# Side-chain replacements in a minibinder against RecX

The target is the bacterial regulatory protein RecX.

Target sequence: MENDAYKELSKQYSRRFGKIAVDKRFIMTEELKVAMAEQIEDDISNKPHRLIGQILLEKGWMTDEQIEIVLRELHNVDD

Starting minibinder, 75 residues: MSLLERVFRSIAEAEEEAGGNEEFRHAARELREAAERIEREAEERGAEPPKSELINLLMASYLLREPIAEARRRQ

Predicted starting complex, target first:
């Protein structure tokens, strides 16, 4: 699932995900900026698109439990 | 509940939320097939499924559920 529409939706989602993660103090704003920049760099370099949570997990900046907390909150707000 | 089980649960919720919308059901089925492939490959290696791939699928399932929720609100 890596077409242009998916990537654009993913980038919008990354900003919303990131805001909640920073507000909960799971990451610092600087860590979010680095992760989002890496997501963009993957796309520019024609690497597989990674969702923001995957990047943050691989960097060791968020745990899978923290990622799920943010996802549940994000989904509740949109419901 | 394991991360793998939570991934399958989230995909199942997306399938249920999609209802009769074939585009959303197709997208959810693609996620299910990807999760099943990761599970099968891990079993073949006698290993746990990679956590980073499972998180990617979990997030993808939530990302899919967003436009489903928007479509339902318009009805």

All structures and binding effects described here are computed, not measured.

## The binder's third helix

The first mutant is K51→Y/N56→Y, and predicted affinity falls sharply against the starting design, which stays the incumbent. Binder Y56 keeps the asparagine's contact with target Q54 and adds target L51. Binder K51, however, forms a salt bridge with target D64, where tyrosine offers only a hydrogen bond. Losing that charge pair is a plausible cost, though the two replacements cannot be separated.

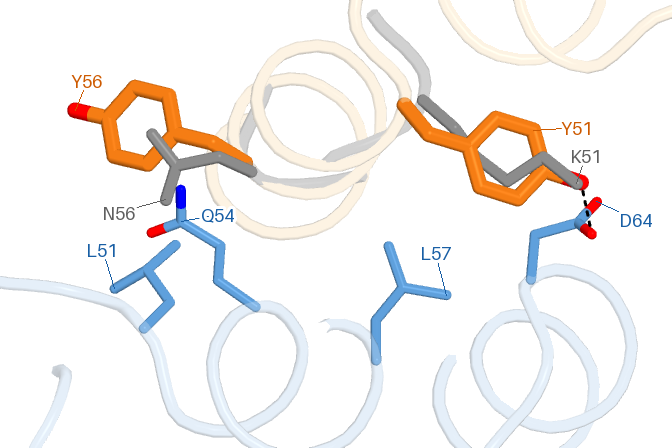
K51→Y/N56→Y beside target L51, Q54, L57 and D64, with old side chains gray, new ones orange and target residues blue. In every panel, a dashed line is a polar contact in that particular model; the text counts only contacts that most of the models share.

With S52→E/M59→E, predicted affinity is about unchanged, so the incumbent stands. Binder M59 lies in a largely hydrophobic pocket of target Y13, F17, L51, I52, G53, I67 and L71. Glutamate gives up much of that packing but hydrogen-bonds to target Y13 and the backbone of G53 and Q54. Binder E52 meanwhile rests against target L57 and the like-charged E58, so gains and losses may cancel.

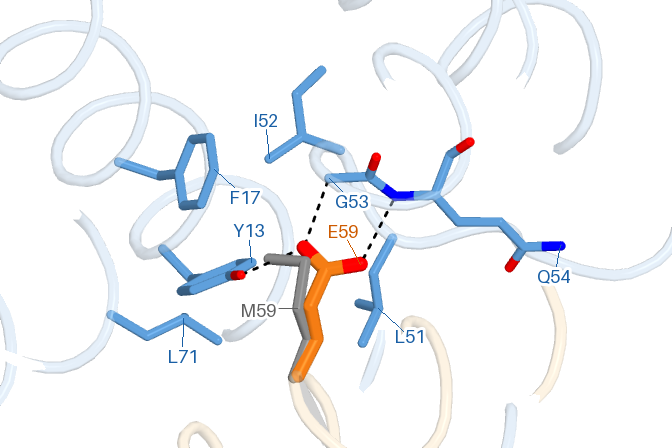
M59→E among target Y13, F17, L51, G53 and Q54.

S52→F/L58→E has a strongly negative predicted effect. Binder F52 adds contact with target L57, but position 58 loses its packing against target E68 and L71 and now holds a carboxylate near E68. Repulsion in place of a nonpolar contact seems the likelier problem.

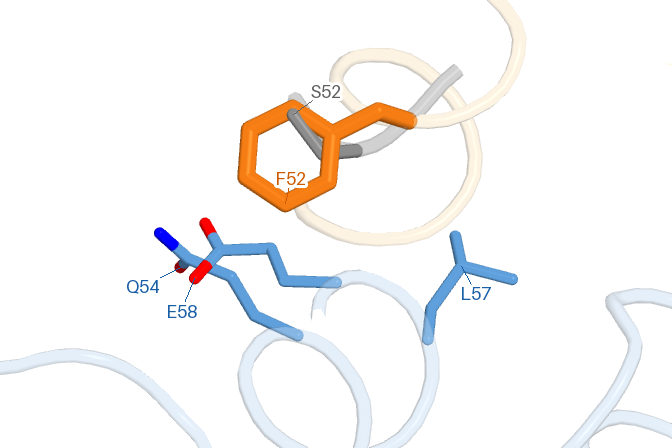
S52→F near target Q54, L57 and E58.

Toward the end of the helix, R65→H/R73→P lowers predicted affinity. Binder R65 only grazes target H75, while binder R73 hydrogen-bonds to the backbone of target D78. Neither new residue keeps a steady contact, and proline may also disturb the helix.

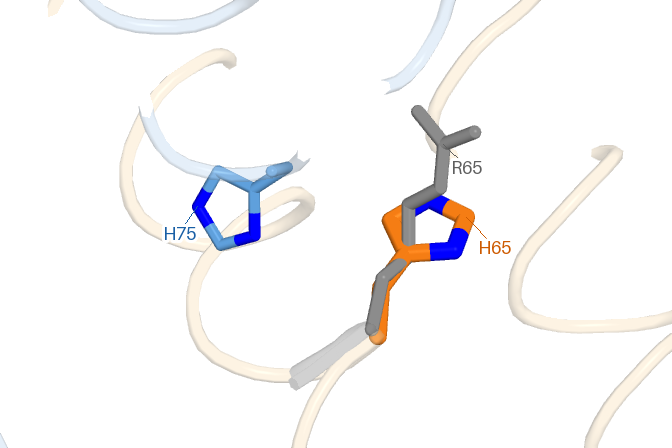
R65→H beside target H75.

For Y62→N/E66→M, the predicted effect is negative. The ring of binder Y62 lies against target L71 and H75, which the shorter asparagine scarcely reaches. Binder M66 touches target Y13 and R16 but cannot reproduce the glutamate's salt bridge to R16. Either loss could matter.

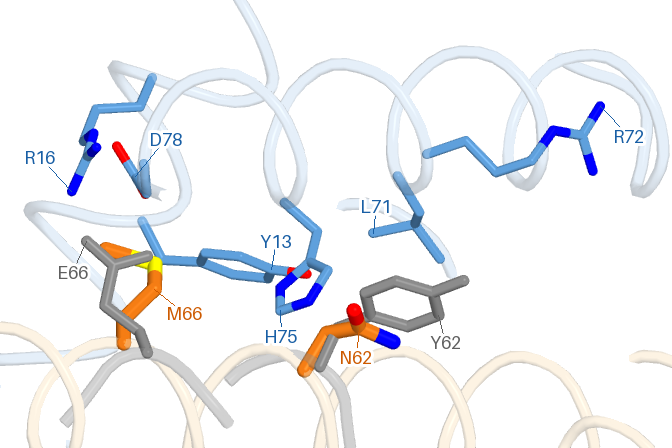
Y62→N/E66→M with target Y13, R16, L71, H75 and D78.

## The pocket by target Y13 and its rim

Next comes R9→S/M59→I, and predicted affinity falls a long way. Binder position 9 has no stable target contact with either residue. Binder I59 stays in the pocket but loses methionine's contacts with target F17 and I52, suggesting that a shorter, branched chain fills it poorly while offering no hydrogen bonds in return. An indirect effect of R9→S remains possible.

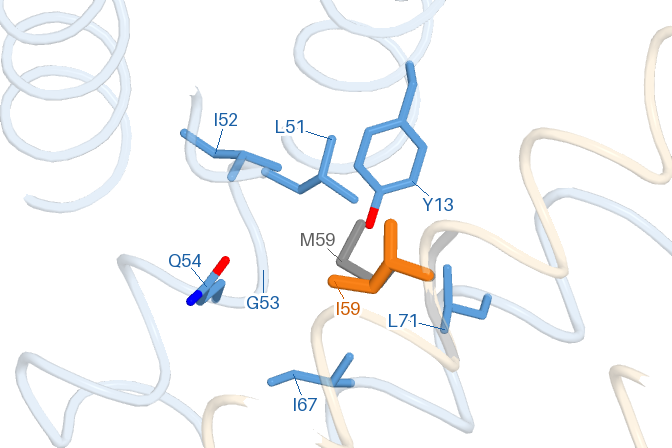
M59→I among target Y13, L51, I52, I67 and L71.

M59→E/E66→R raises predicted affinity, and this mutant becomes the incumbent. Binder E59 again hydrogen-bonds to target Y13 and the G53 and Q54 backbone, whose amides are natural partners for a carboxylate. Binder S52, retained this time, gains hydrogen bonds to target Q54 and E58. Binder R66 trades a salt bridge with target R16 for a like-charge contact, which does not explain an improvement. The polar network is the easier explanation, but neither replacement is tested alone.

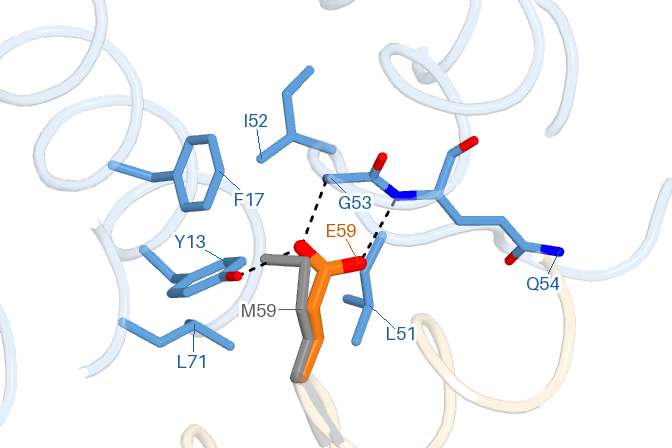
M59→E surrounded by target Y13, L51, G53, Q54 and L71.

The predicted effect of E59→W/P67→W is large and negative. Binder W59 reaches target F17, I52 and L71 but forfeits the glutamate's hydrogen bonds. Binder W67 meets target M1, A5 and Y6, where proline only brushed L9. The binder shifts, losing its K51 salt bridge and S52 hydrogen bonds, perhaps because the rings are too bulky for the original fit.

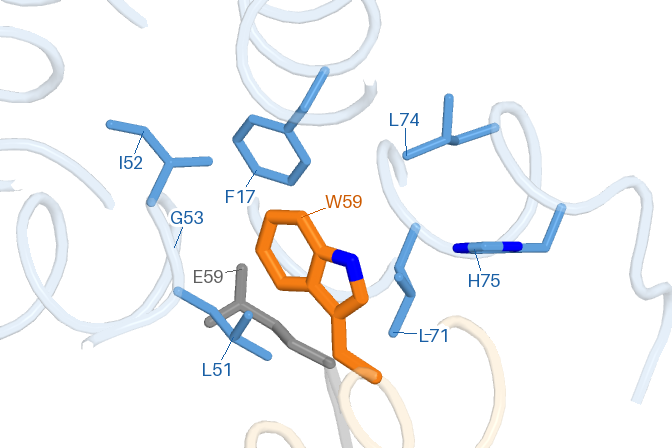
E59→W with target F17, L51, I52, G53 and L71.

In I55→R/L58→F/L63→H/R66→W, predicted affinity falls steeply. Individually the contacts look reasonable: binder R55 pairs with target D64, F58 keeps the leucine's partners, H63 hydrogen-bonds to target S10, and W66 spreads over the surface around target Y13 and R16. But the binder moves, position 55 leaves target I67, and position 63 leaves target Y6. Binder K51 also loses target D64, so R55 may merely displace an existing salt bridge.

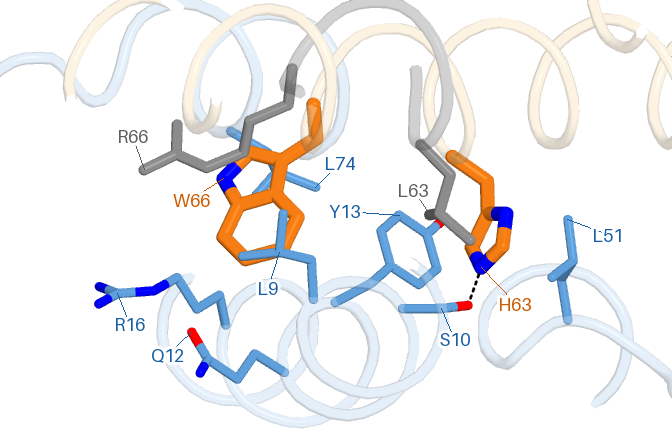
L63→H/R66→W against target L9, S10, Y13, R16 and L51.

R66→D/P67→A has a positive predicted effect, and both replacements join E59 in the incumbent. Binder D66 turns the like-charge contact with target R16 into a salt bridge and hydrogen-bonds to target H75. Binder A67 makes no lasting contact, but alanine suits a helix far better than proline. Charge matching, a more regular helix, or both could be responsible.

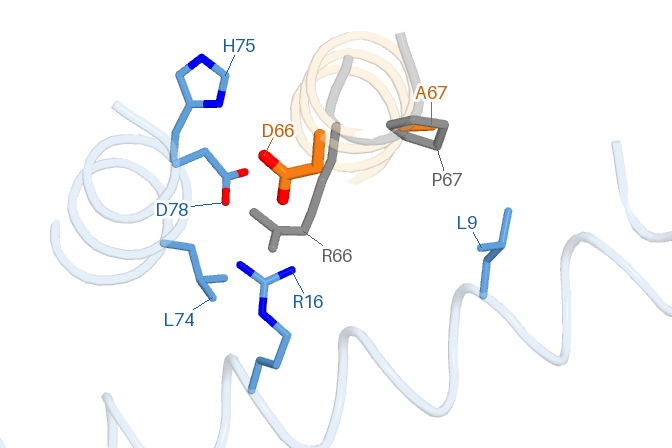
R66→D/P67→A near target L9, R16, H75 and D78.

## Along the target's C-terminal helix

I55→N/Y62→M leaves predicted affinity roughly level and is not kept. Binder N55 gives up isoleucine's contacts with target Q54 and L57, reaching E68 and L71 and hydrogen-bonding to the D64 backbone. Binder M62 touches target L74 and H75 instead of L71 and H75. As the binder shifts, its K51 switches from target D64 to E68, which binder R6 releases. The rearrangement may compensate for what is lost.

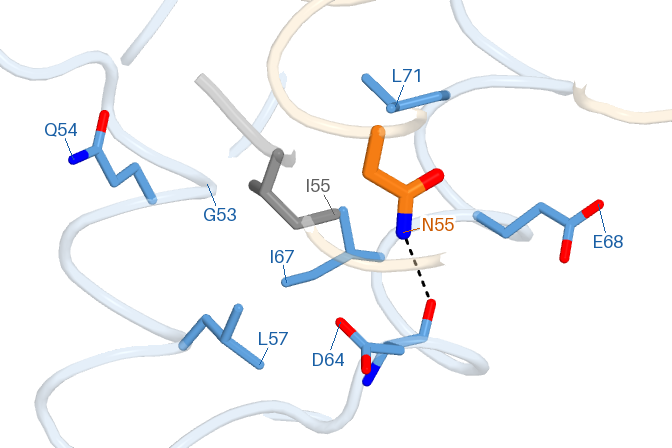
I55→N among target Q54, L57, D64, I67, E68 and L71.

With S52→V/Y62→R, predicted affinity falls markedly. Binder V52 contacts target L57 rather than E58 and has no hydroxyl to offer. Binder R62 loses the tyrosine's seat on target L71 and only skims H75, while binder L58 comes away from target E68. Poorer packing along this target helix probably contributes.

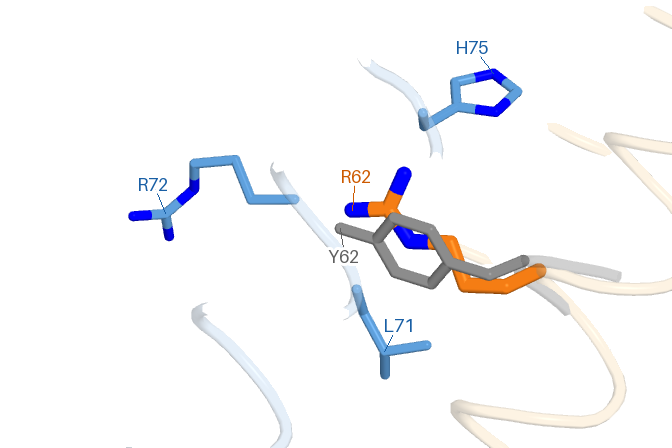
Y62→R beside target L71, R72 and H75.

## Around target Y6, Y13 and the acidic tail

For N56→Y/R65→H/D66→R/A69→R, predicted affinity rises, and the whole set passes into the incumbent. Binder Y56 keeps target Q54, adds L51 and hydrogen-bonds to Y6. Binder R66 gives up the aspartate's bonds and sits near target R16, but now forms a salt bridge with target D78. Binder R69 pairs with target D79, where alanine made no contact.

Binder H65 lets go of target H75, while binder Y62 gains target Y13, L74 and a hydrogen bond to D78. The credit cannot be divided. Both N56→Y and R65→H appeared earlier in losing mutants, a reminder that a combination says little about each member.

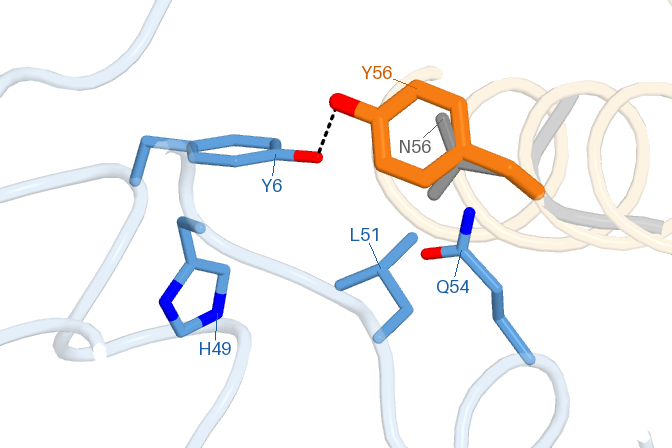
N56→Y with target Y6, H49, L51 and Q54.

The predicted effect of L3→N/Y56→F is strongly negative. Binder F56 still lies against target L51 and Q54 but lacks the hydroxyl that bonds to target Y6. Binder N3 gains a hydrogen bond to target D64, which leucine hardly touched. Elsewhere, binder S52 loses its hydrogen bond to target E58, and binder L58 leaves target L71. The hydroxyl may matter, although removing binder L3 could also unsettle the fold.

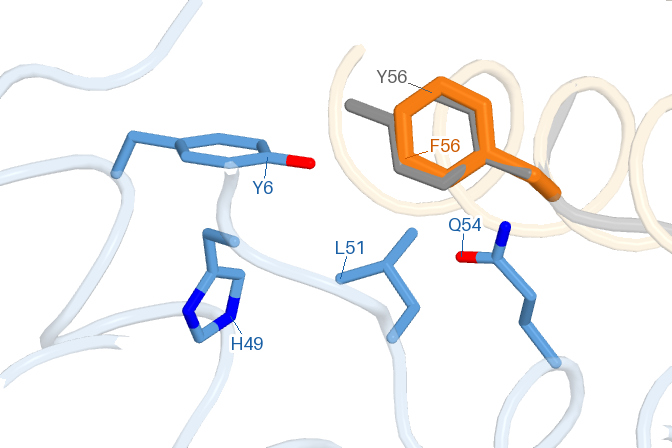
Y56→F next to target Y6, H49, L51 and Q54.

E59→R/L63→I lowers predicted affinity greatly. Binder R59 still hydrogen-bonds to target Y13 but loses the G53 and Q54 backbone, as expected when a donor replaces an acceptor. The binder shifts, and its I63 touches target H75 instead of the leucine's patch of Y6, L9, S10, Y13 and L51. The bond from binder Y56 to target Y6 goes too.

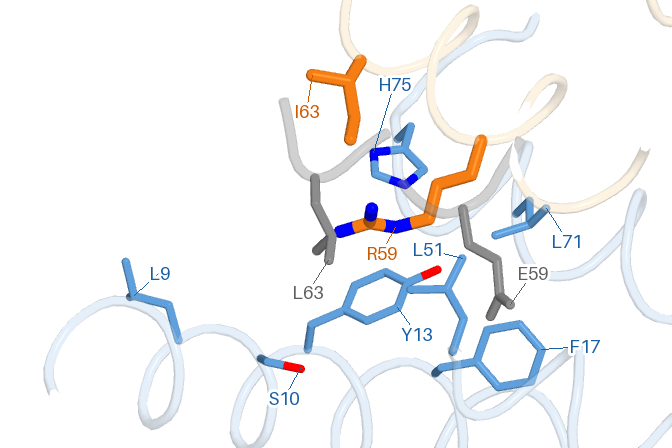
E59→R/L63→I among target L9, S10, Y13, L51, L71 and H75.

With I55→V/Y62→M, predicted affinity falls. The smaller binder V55 keeps target L57 and I67 but exchanges D64 for Q54. Binder M62 retains only target H75, losing Y13, L71, L74 and the hydrogen bond to D78. Methionine was tolerated in an earlier combination, possibly because the tyrosine then had less to lose.

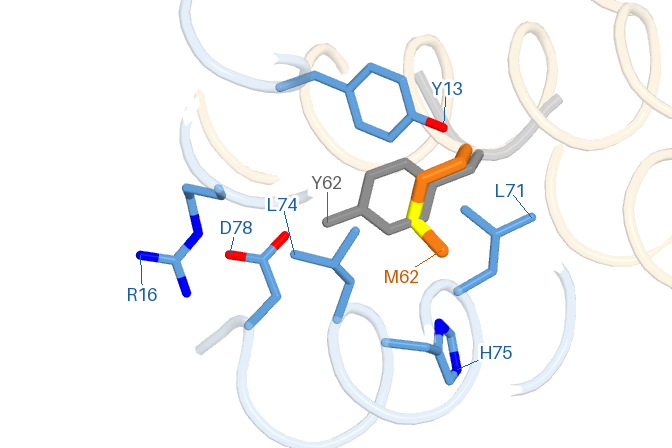
Y62→M with target Y13, L71, L74, H75 and D78.

## The interface as a whole

The best design carries N56→Y/M59→E/R65→H/E66→R/P67→A/A69→R. Its predicted affinity is far above that of the start, and its interface is modelled with confidence.

Final sequence: MSLLERVFRSIAEAEEEAGGNEEFRHAARELREAAERIEREAEERGAEPPKSELIYLLEASYLLHRAIREARRRQ

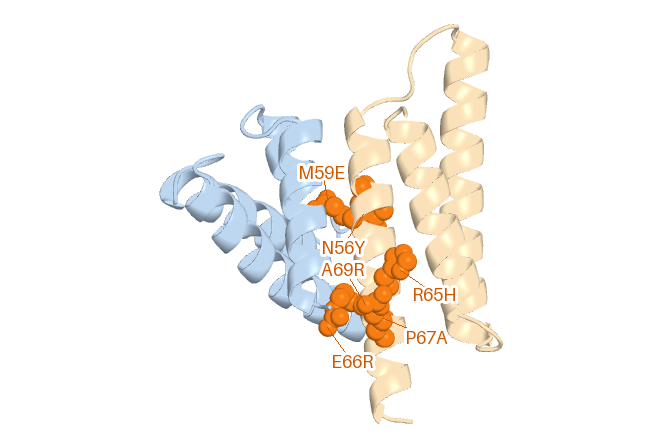
The final complex, with the target pale blue, the binder pale orange and side chains that differ from the start as orange spheres.

Every mutant combines replacements, so preferences at single positions are inferences. The predictions favor a binder helix centered on E59, accepting hydrogen bonds from target Y13 and the G53 and Q54 backbone. Around it they favor aliphatic side chains at binder 55, 58 and 63, and tyrosines at 56 and 62 that both pack and hydrogen-bond.

At the edges, the favored side chains complement the target's acids: binder R6 with target E68, K51 with target D64, a small polar S52 with target E58, and R66 and R69 with target D78 and D79. Binder 66 can alternatively be acidic and pair with target R16.

The predictions disfavor combinations that put isoleucine, tryptophan or arginine at binder 59, a hydrophobic residue at 52, an acid at 58, or asparagine or arginine at 62, as well as those that replace K51 or L63.